# Recognition of a Tyrosine-Bearing Helix in a PadR Domain

A tyrosine, followed directly by a proline, marked the binding site on the target, a Bacillales protein containing the N-terminal domain of a PadR transcription regulator. Their helix also presented a glycine and a leucine, with charged side chains around the edges.

Target sequence: MSIRSQLLKGILDGCVLAVIEKEPVYGYILSKKLQQIGLQEISEGTLYPVLLRLQKNGWIHGEMRPSDSGPSRKYYELTEKGKSALDEITTEWQQIAAPVQLLLKGRSEDA

Starting minibinder, 63 residues: SGLSPLEQQVKDMVLQKFMDDPKGFRKFYEDFKKAVNENSPDDPEFQRIVALQKELLKIIENQ

A model of the two together, with the target as the first chain:
Amino acid sequence: MSIRSQLLKGILDGCVLAVIEKEPVYGYILSKKLQQIGLQEISEGTLYPVLLRLQKNGWIHGEMRPSDSGPSRKYYELTEKGKSALDEITTEWQQIAAPVQLLLKGRSEDA
Amino acid sequence: SGLSPLEQQVKDMVLQKFMDDPKGFRKFYEDFKKAVNENSPDDPEFQRIVALQKELLKIIENQ
Repeated sequence: MSIRSQLLKGILDGCVLAVIEKEPVYGYILSKKLQQIGLQEISEGTLYPVLLRLQKNGWIHGEMRPSDSGPSRKYYELTEKGKSALDEITTEWQQIAAPVQLLLKGRSEDA
Repeated sequence: SGLSPLEQQVKDMVLQKFMDDPKGFRKFYEDFKKAVNENSPDDPEFQRIVALQKELLKIIENQ
């Protein structure tokens, strides 16, 4: 596992839930949205096991819907448990991110 | 048979990806398998899905 993958492993679930919260999406569109914000190597194939885990945990629900791009697709929405999980992930990340940023950025500013 | 409703829905989604983009399915399979092995290596449901994808690849690559 690369260093980047290790760093993302703990927060990727939150990123996926946050995209789904804004609008129902299916896997291809979800991968495109994550790539557009800078997570370039999150392919659809990499993403599907994350979606499966979130669905097994009861955090998202999939529903077949008509699509503009061909046959019906499985669109994902947050469950109430998923909304609560996203709230908790967001709160914990905000508490971790500031001190981590201070330590990692401060390396060059003190020299 | 032996499949949970969630497992069946996931298999249906994987089959749909295969039908939509058979030329890209090998990369999809390799990425999926890698992600499973890194995050859920001992989950039998995910391993069965990886095995399904491998069989679909044989169909494509062996005509």

The binder's three helices met the target around Tyr48, Pro49 and Leu52. At each step a script made substitutions in the parent, the best design up to that point. Nothing was measured in a laboratory: every structure and every outcome was computed.

## Glutamine 16 to leucine, phenylalanine 32 to leucine

Gln16, in the binder's first helix, grazed target Pro71, while Phe32, in its second, rested on target Tyr48, Pro49 and Leu52. With both leucines, predicted affinity fell sharply. No reliable bound arrangement emerged. Losing the central ring was a plausible cause, though the substitutions could not be separated.

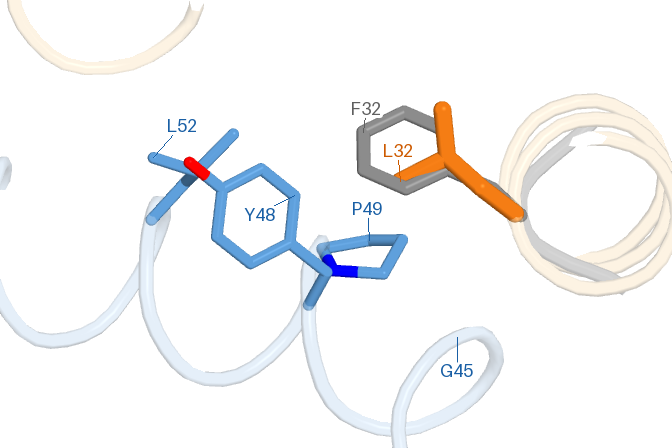
Phenylalanine 32 to leucine, with the old side chain gray, the new one orange, and target Gly45, Tyr48, Pro49 and Leu52 blue. Each close-up shows one of several predicted models, with close polar atoms joined by dashes; the text goes by what most predictions agree on, which may be fewer bonds.

## Phenylalanine 32 to tryptophan, glutamate 38 to methionine

Binder Phe32 was changed along with Glu38, which lay further down the same helix against target Met1. The pair was strongly unfavorable for predicted binding. The complex could not be modelled with confidence, so keeping an aromatic ring was insufficient in this combination.

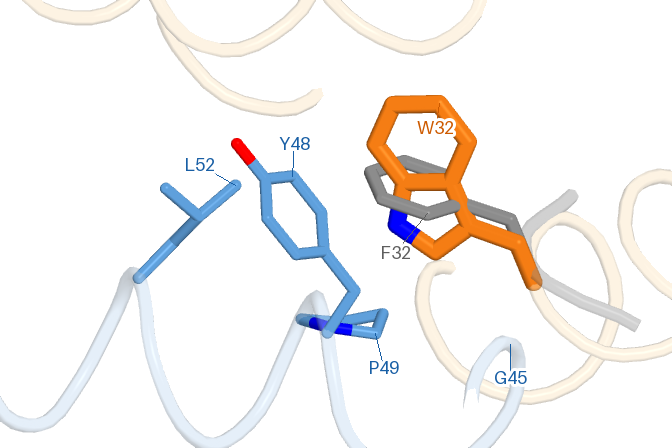
Phenylalanine 32 to tryptophan near target Tyr48, Pro49 and Leu52.

## Leucine 6 to valine, asparagine 39 to lysine

Early in the binder's first helix, Leu6 leaned on target Gln55 and Lys56; in the second, Asn39 brushed target Lys9 and Arg53. As a result of these substitutions, much predicted affinity was lost. The binder's placement became uncertain. Valine has less reach than leucine, and the new lysine may have been repelled by its positive neighbors.

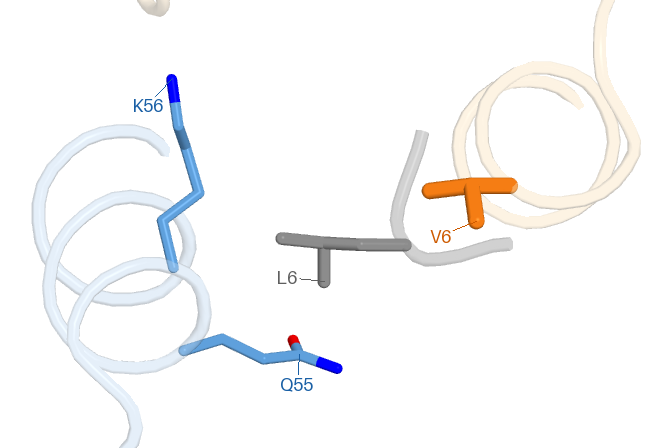
Leucine 6 to valine, overlaid on the parent's pose, beside target Gln55 and Lys56.

## Lysine 27 to arginine, aspartate 31 to asparagine, phenylalanine 32 to asparagine, glutamate 38 to tryptophan

All lay in the binder's second helix. Lys27 skimmed target Ser43, Asp31 hydrogen-bonded to that serine and touched target Gly45, and Phe32 and Glu38 sat as before. The mutant was expected to bind far less avidly than the parent. It had no dependable pose; a polar amide may have been poor cover for the nonpolar patch beneath the ring.

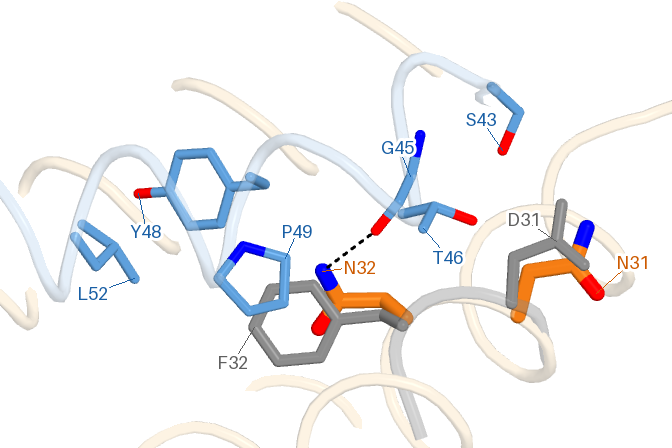
Phenylalanine 32 and aspartate 31, each to asparagine, near target Ser43, Gly45, Tyr48 and Pro49.

## Valine 10 to phenylalanine, phenylalanine 32 to leucine, glutamate 45 to methionine, phenylalanine 46 to histidine

Binder Val10, Phe32 and Phe46 converged on target Leu52 from separate helices, and binder Glu45 formed a salt bridge with target Lys56. With these substitutions in place, the modelled binder fell far short of the parent. No credible complex formed, perhaps because the nonpolar cluster was reshaped just as a charge pair was removed.

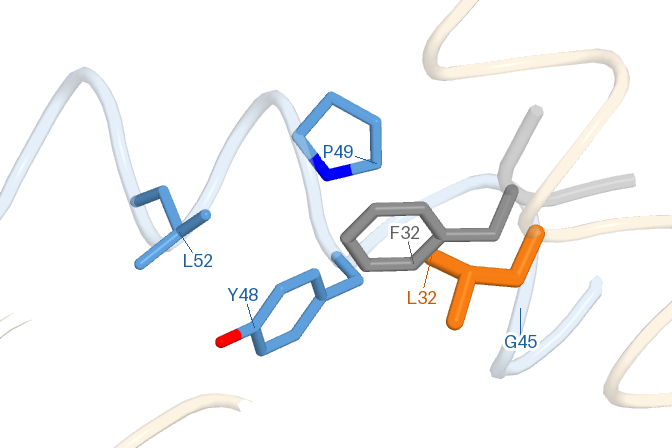
Phenylalanine 32 to leucine facing target Tyr48, Pro49 and Leu52.

## Glutamine 9 to leucine, aspartate 20 to valine, aspartate 43 to serine, phenylalanine 46 to glycine

Binder Gln9 hydrogen-bonded to target Gln55 and Lys74. The loop residues Asp20 and Asp43 paired with target Arg73 and Lys56, respectively, and Phe46 covered target Leu52. When the binder carried all four substitutions, its computed affinity dropped steeply. Its position was unresolved, and with polar and nonpolar contacts removed together, no single cause could be assigned.

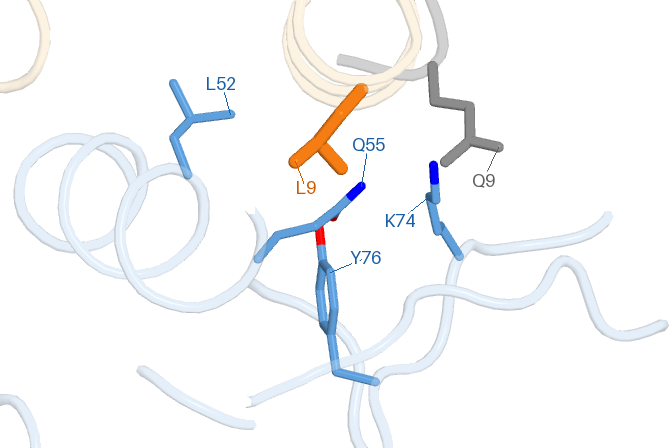
Glutamine 9 to leucine near target Leu52, Gln55 and Lys74.

## Phenylalanine 32 to serine

Here the binder's ring over target Tyr48, Pro49 and Leu52 was replaced alone. The substitution was unfavorable for predicted binding. Ser32 only grazed target Gly45, Tyr48 and Pro49, although binder Val10 gained contact with Tyr48. The small side chain probably left the patch underfilled.

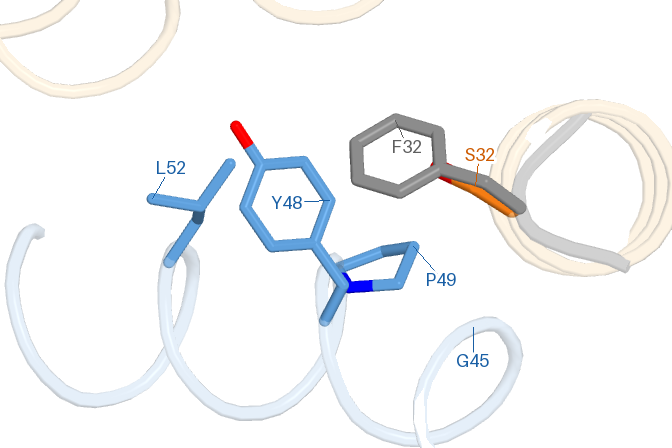
Phenylalanine 32 to serine opposite target Gly45, Tyr48, Pro49 and Leu52.

## Leucine 6 to tyrosine, glutamine 16 to tryptophan, phenylalanine 28 to valine, phenylalanine 32 to histidine

Binder Phe28 lay across target Glu44, Gly45 and Tyr48, a helical turn from Phe32, while Leu6 and Gln16 sat toward the edges of the site. These substitutions cost a great deal of predicted affinity. No trustworthy pose remained. Added peripheral bulk apparently could not compensate for altering both central rings, and may itself have interfered.

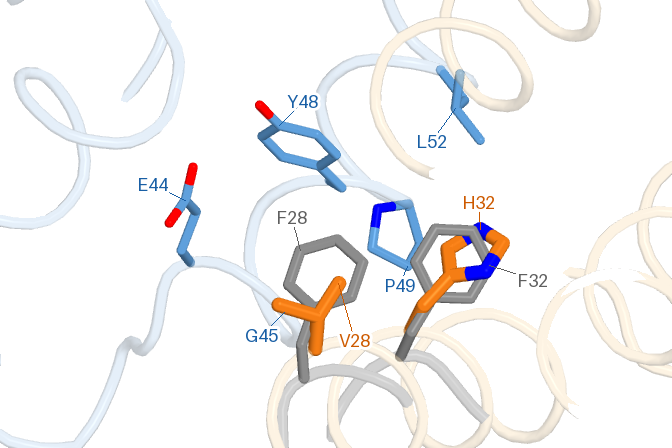
Phenylalanine 32 to histidine and phenylalanine 28 to valine, overlaid on the parent's pose, near target Glu44, Gly45, Tyr48 and Pro49.

## Leucine 6 to valine, lysine 17 to alanine, aspartate 31 to serine, phenylalanine 32 to arginine

Binder Lys17 formed a salt bridge with target Glu44; Leu6, Asp31 and Phe32 held their original contacts along the same target helix. The mutant was predicted to bind much less avidly than the parent. It found no convincing placement. Removing the bridge and putting a charge over nonpolar surface could both have contributed.

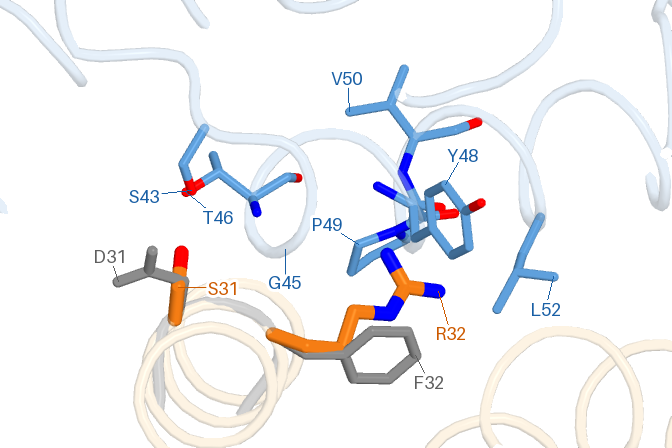
Phenylalanine 32 to arginine and aspartate 31 to serine, overlaid on the parent's pose, near target Ser43, Gly45, Tyr48 and Pro49.

## Serine 40 to leucine

Ser40, in the loop after the binder's second helix, had no steady contact with the target. With leucine in place, the binder was predicted to outbind the parent, and it became the new parent. Leu40 lightly touched target Arg53. An arginine's hydrocarbon stem can accept nonpolar packing, though so faint a contact explained the gain only in part.

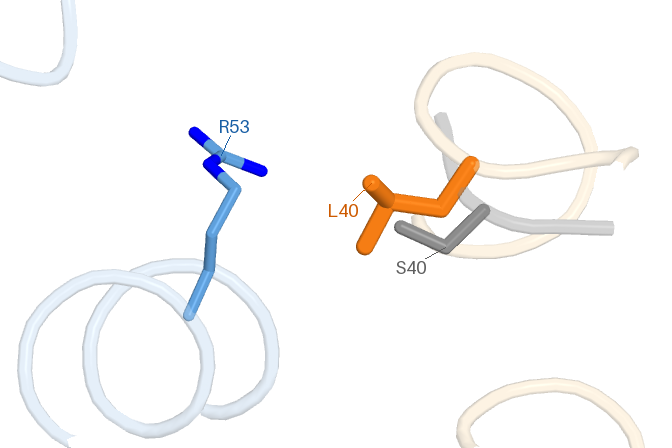
Serine 40 to leucine beside target Arg53.

## Glutamine 9 to aspartate

Binder Gln9 hydrogen-bonded to target Gln55 and Lys74 and also rested against the lysine. When the binder carried aspartate there, predicted affinity fell a long way. Asp9 made a salt bridge with Lys74, but the bond to Gln55 disappeared, and binder Phe46 left target Arg53. In this setting, the charge pair seemingly did not repay those losses.

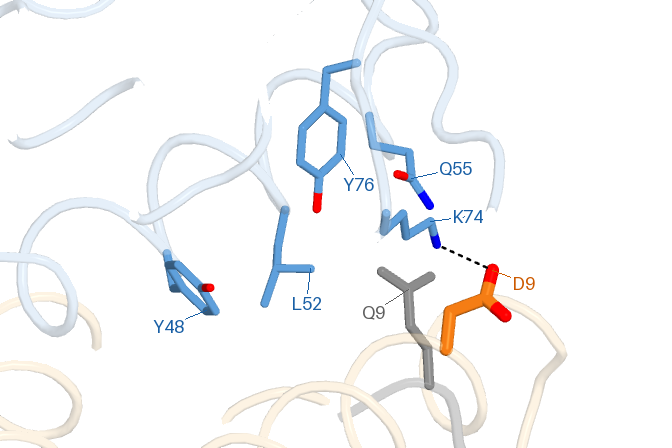
Glutamine 9 to aspartate near target Tyr48, Gln55 and Lys74.

## Phenylalanine 32 to isoleucine

The binder's Phe32 still covered target Tyr48, Pro49 and Leu52. Isoleucine was highly unfavorable for predicted binding. No reliable pose survived, although one had with the smaller serine. Hydrophobicity alone was therefore inadequate; branching close to the backbone may have fitted poorly between the helices.

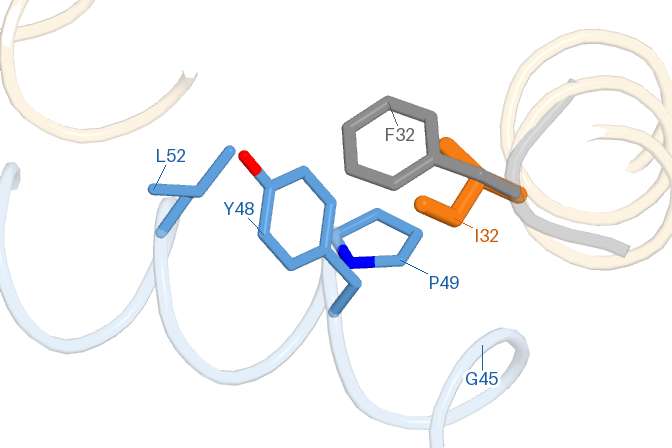
Phenylalanine 32 to isoleucine opposite target Tyr48, Pro49 and Leu52.

## Glutamine 9 to aspartate, phenylalanine 25 to tyrosine, phenylalanine 32 to serine, alanine 35 to tyrosine

Binder Gln9 and Phe32 sat as before. In the second helix, Phe25 made no lasting target contact, and Ala35 touched target Thr46. As a result of the four substitutions, predicted affinity was gained, and all were carried forward.

Binder Ser32 touched target Pro49 and hydrogen-bonded to the backbone of Gly45, including a backbone-to-backbone bond. Binder Tyr35 spread over target Thr46, Pro49 and Val50 and hydrogen-bonded to Arg53, while Tyr25 stayed clear of the target. Binder Asp9 paired with target Lys74, touched Leu52 and hydrogen-bonded to Tyr48. Binder Val10 moved from target Leu52 to Tyr48, adding a backbone hydrogen bond, and binder Ile49 picked up Leu52.

Asp9 and Ser32 had each lowered predicted binding alone. Together, the substitutions may have allowed a closer fit, with serine making room and Tyr35 restoring aromatic cover, but none could be credited individually.

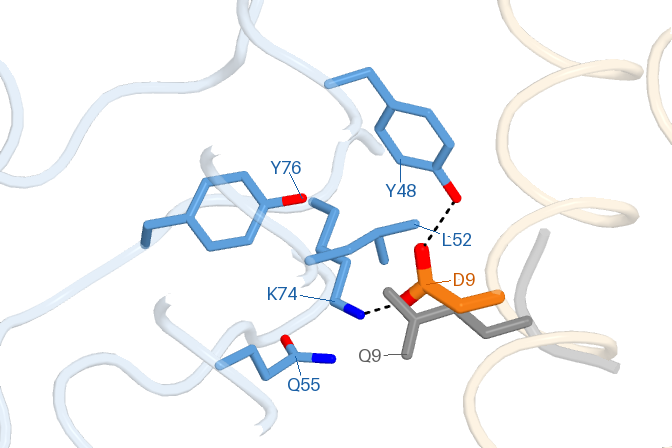
Glutamine 9 to aspartate among target Tyr48, Leu52 and Lys74.

## Phenylalanine 28 to leucine, valine 36 to isoleucine

Binder Phe28 covered target Glu44, Gly45 and Tyr48, and Val36 met target Pro49. The mutant was expected to bind less avidly than the parent. Both new side chains kept those partners, but binder Asp9 lost its hydrogen bonds to Tyr48 and Val10 slid back to target Leu52. Even conservative changes seemed able to shift the fit, despite a new salt bridge from binder Asp12 to target Lys74.

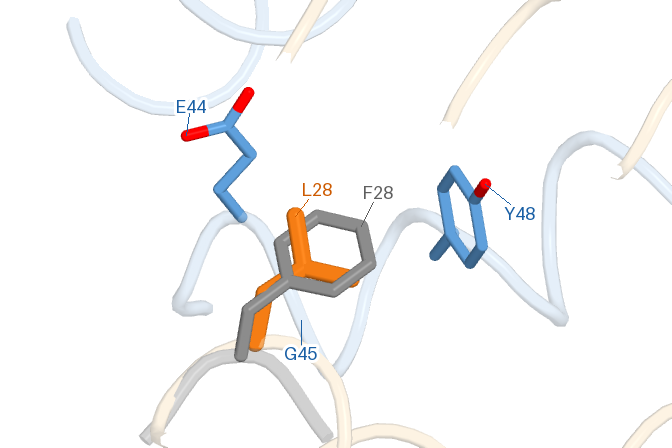
Phenylalanine 28 to leucine against target Glu44, Gly45 and Tyr48.

## Glutamine 16 to aspartate, aspartate 20 to asparagine

Binder Gln16 skimmed target Pro71, Ser72 and Arg73, and Asp20 formed a salt bridge with that arginine. With both substitutions in place, the modelled binder outperformed the parent and replaced it. Asp16 only brushed target Met64 and Pro71, and Asn20 had no steady partner. These contacts did not explain the gain, but the bridge was evidently dispensable here.

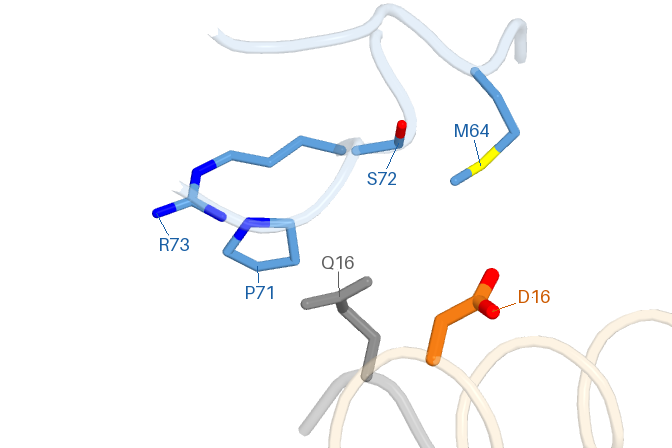
Glutamine 16 to aspartate near target Met64, Pro71 and Arg73.

## Lysine 17 to tyrosine, phenylalanine 28 to glutamate, serine 32 to glycine, asparagine 39 to aspartate

Binder Lys17 paired with target Glu44, and Phe28 and Ser32 lay against target Gly45 and its neighbors. Asn39 grazed target Met1 and Lys9. When the binder carried this set, its computed affinity fell heavily. No confident complex was obtained. Target Glu44 would have lost a positive partner and gained a negative neighbor, and glycine may have loosened the binder's helix.

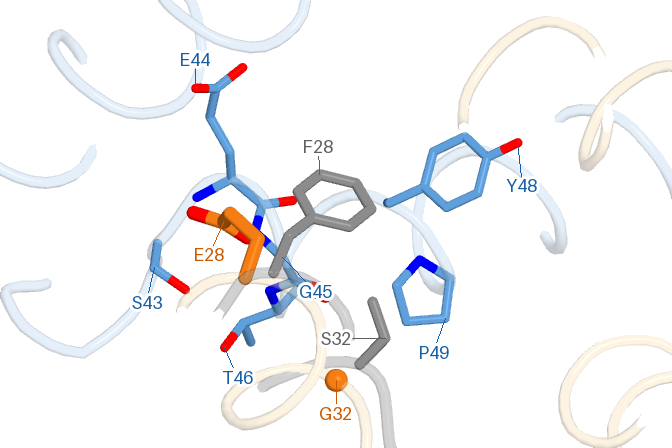
Phenylalanine 28 to glutamate and serine 32 to glycine, overlaid on the parent's pose, near target Glu44, Gly45 and Tyr48.

## Phenylalanine 46 to aspartate

From the binder's third helix, Phe46 rested on target Pro49, Leu52 and Arg53. Aspartate was very unfavorable for predicted binding. It made no steady contact despite the nearby arginine, and binder Asp9 lost its hydrogen bonds to target Tyr48. The ring had probably both covered nonpolar surface and braced the wider interface.

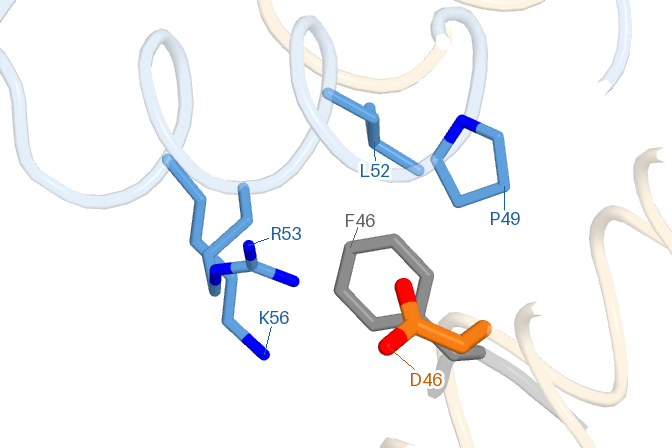
Phenylalanine 46 to aspartate near target Pro49, Leu52, Arg53 and Lys56.

## Leucine 6 to proline

Binder Leu6 now lay against target Leu52 and Lys56. As a result of the substitution, a large share of predicted affinity was lost. Pro6 touched target Gln55 instead, and binder Asp9 let go of target Tyr48 and Leu52. Proline lacks leucine's reach and a backbone NH, and either difference could have displaced the first helix.

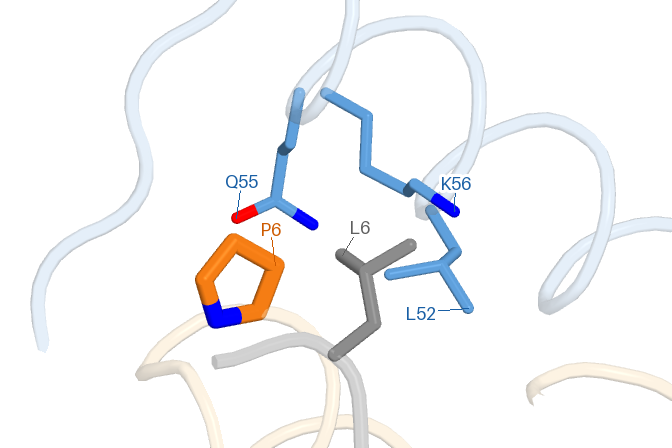
Leucine 6 to proline beside target Leu52, Gln55 and Lys56.

## The resulting design and the target's preferences

The best design arose at the step that introduced Asp16 and Asn20, and it also carried Asp9, Tyr25, Ser32, Tyr35 and Leu40. It was predicted to bind far better than the starting binder, through a confidently modelled interface.

Final sequence: SGLSPLEQDVKDMVLDKFMNDPKGYRKFYEDSKKYVNENLPDDPEFQRIVALQKELLKIIENQ

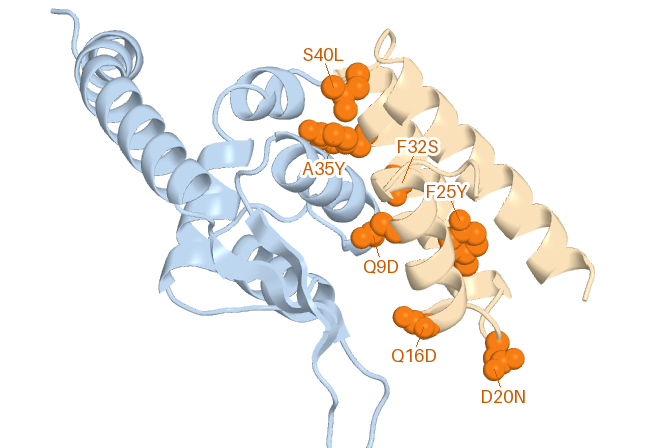
The final complex, with the target pale blue, the binder pale orange, and side chains that differ from the start as orange spheres.

The predictions favored nonpolar cover along the target helix bearing Tyr48, Pro49 and Leu52. The best-supported binder residues were leucine at 6, phenylalanine at 46 and, at the rim, leucine at 40. Binder Val10, Met13 and Phe28 surrounded target Tyr48, while Val36 and Ile49 met target Pro49 and Leu52, respectively.

They also favored a matched set in the binder: a small serine at 32 against the target's Gly45 backbone, a tyrosine at 35 reaching target Arg53, and an aspartate at 9 linking target Tyr48 and Lys74. Binder Lys17, Asp31 and Glu45 retained polar links to target Glu44, Ser43 and Lys56, respectively, though none was tested alone.

The predictions disfavored proline at binder position 6, aspartate at 46, isoleucine at 32, and either Asp9 or Ser32 without its accompanying substitutions. Once the hydrogen bonds from binder Asp9 to target Tyr48 had formed, every variant seen to give them up was predicted to bind less well.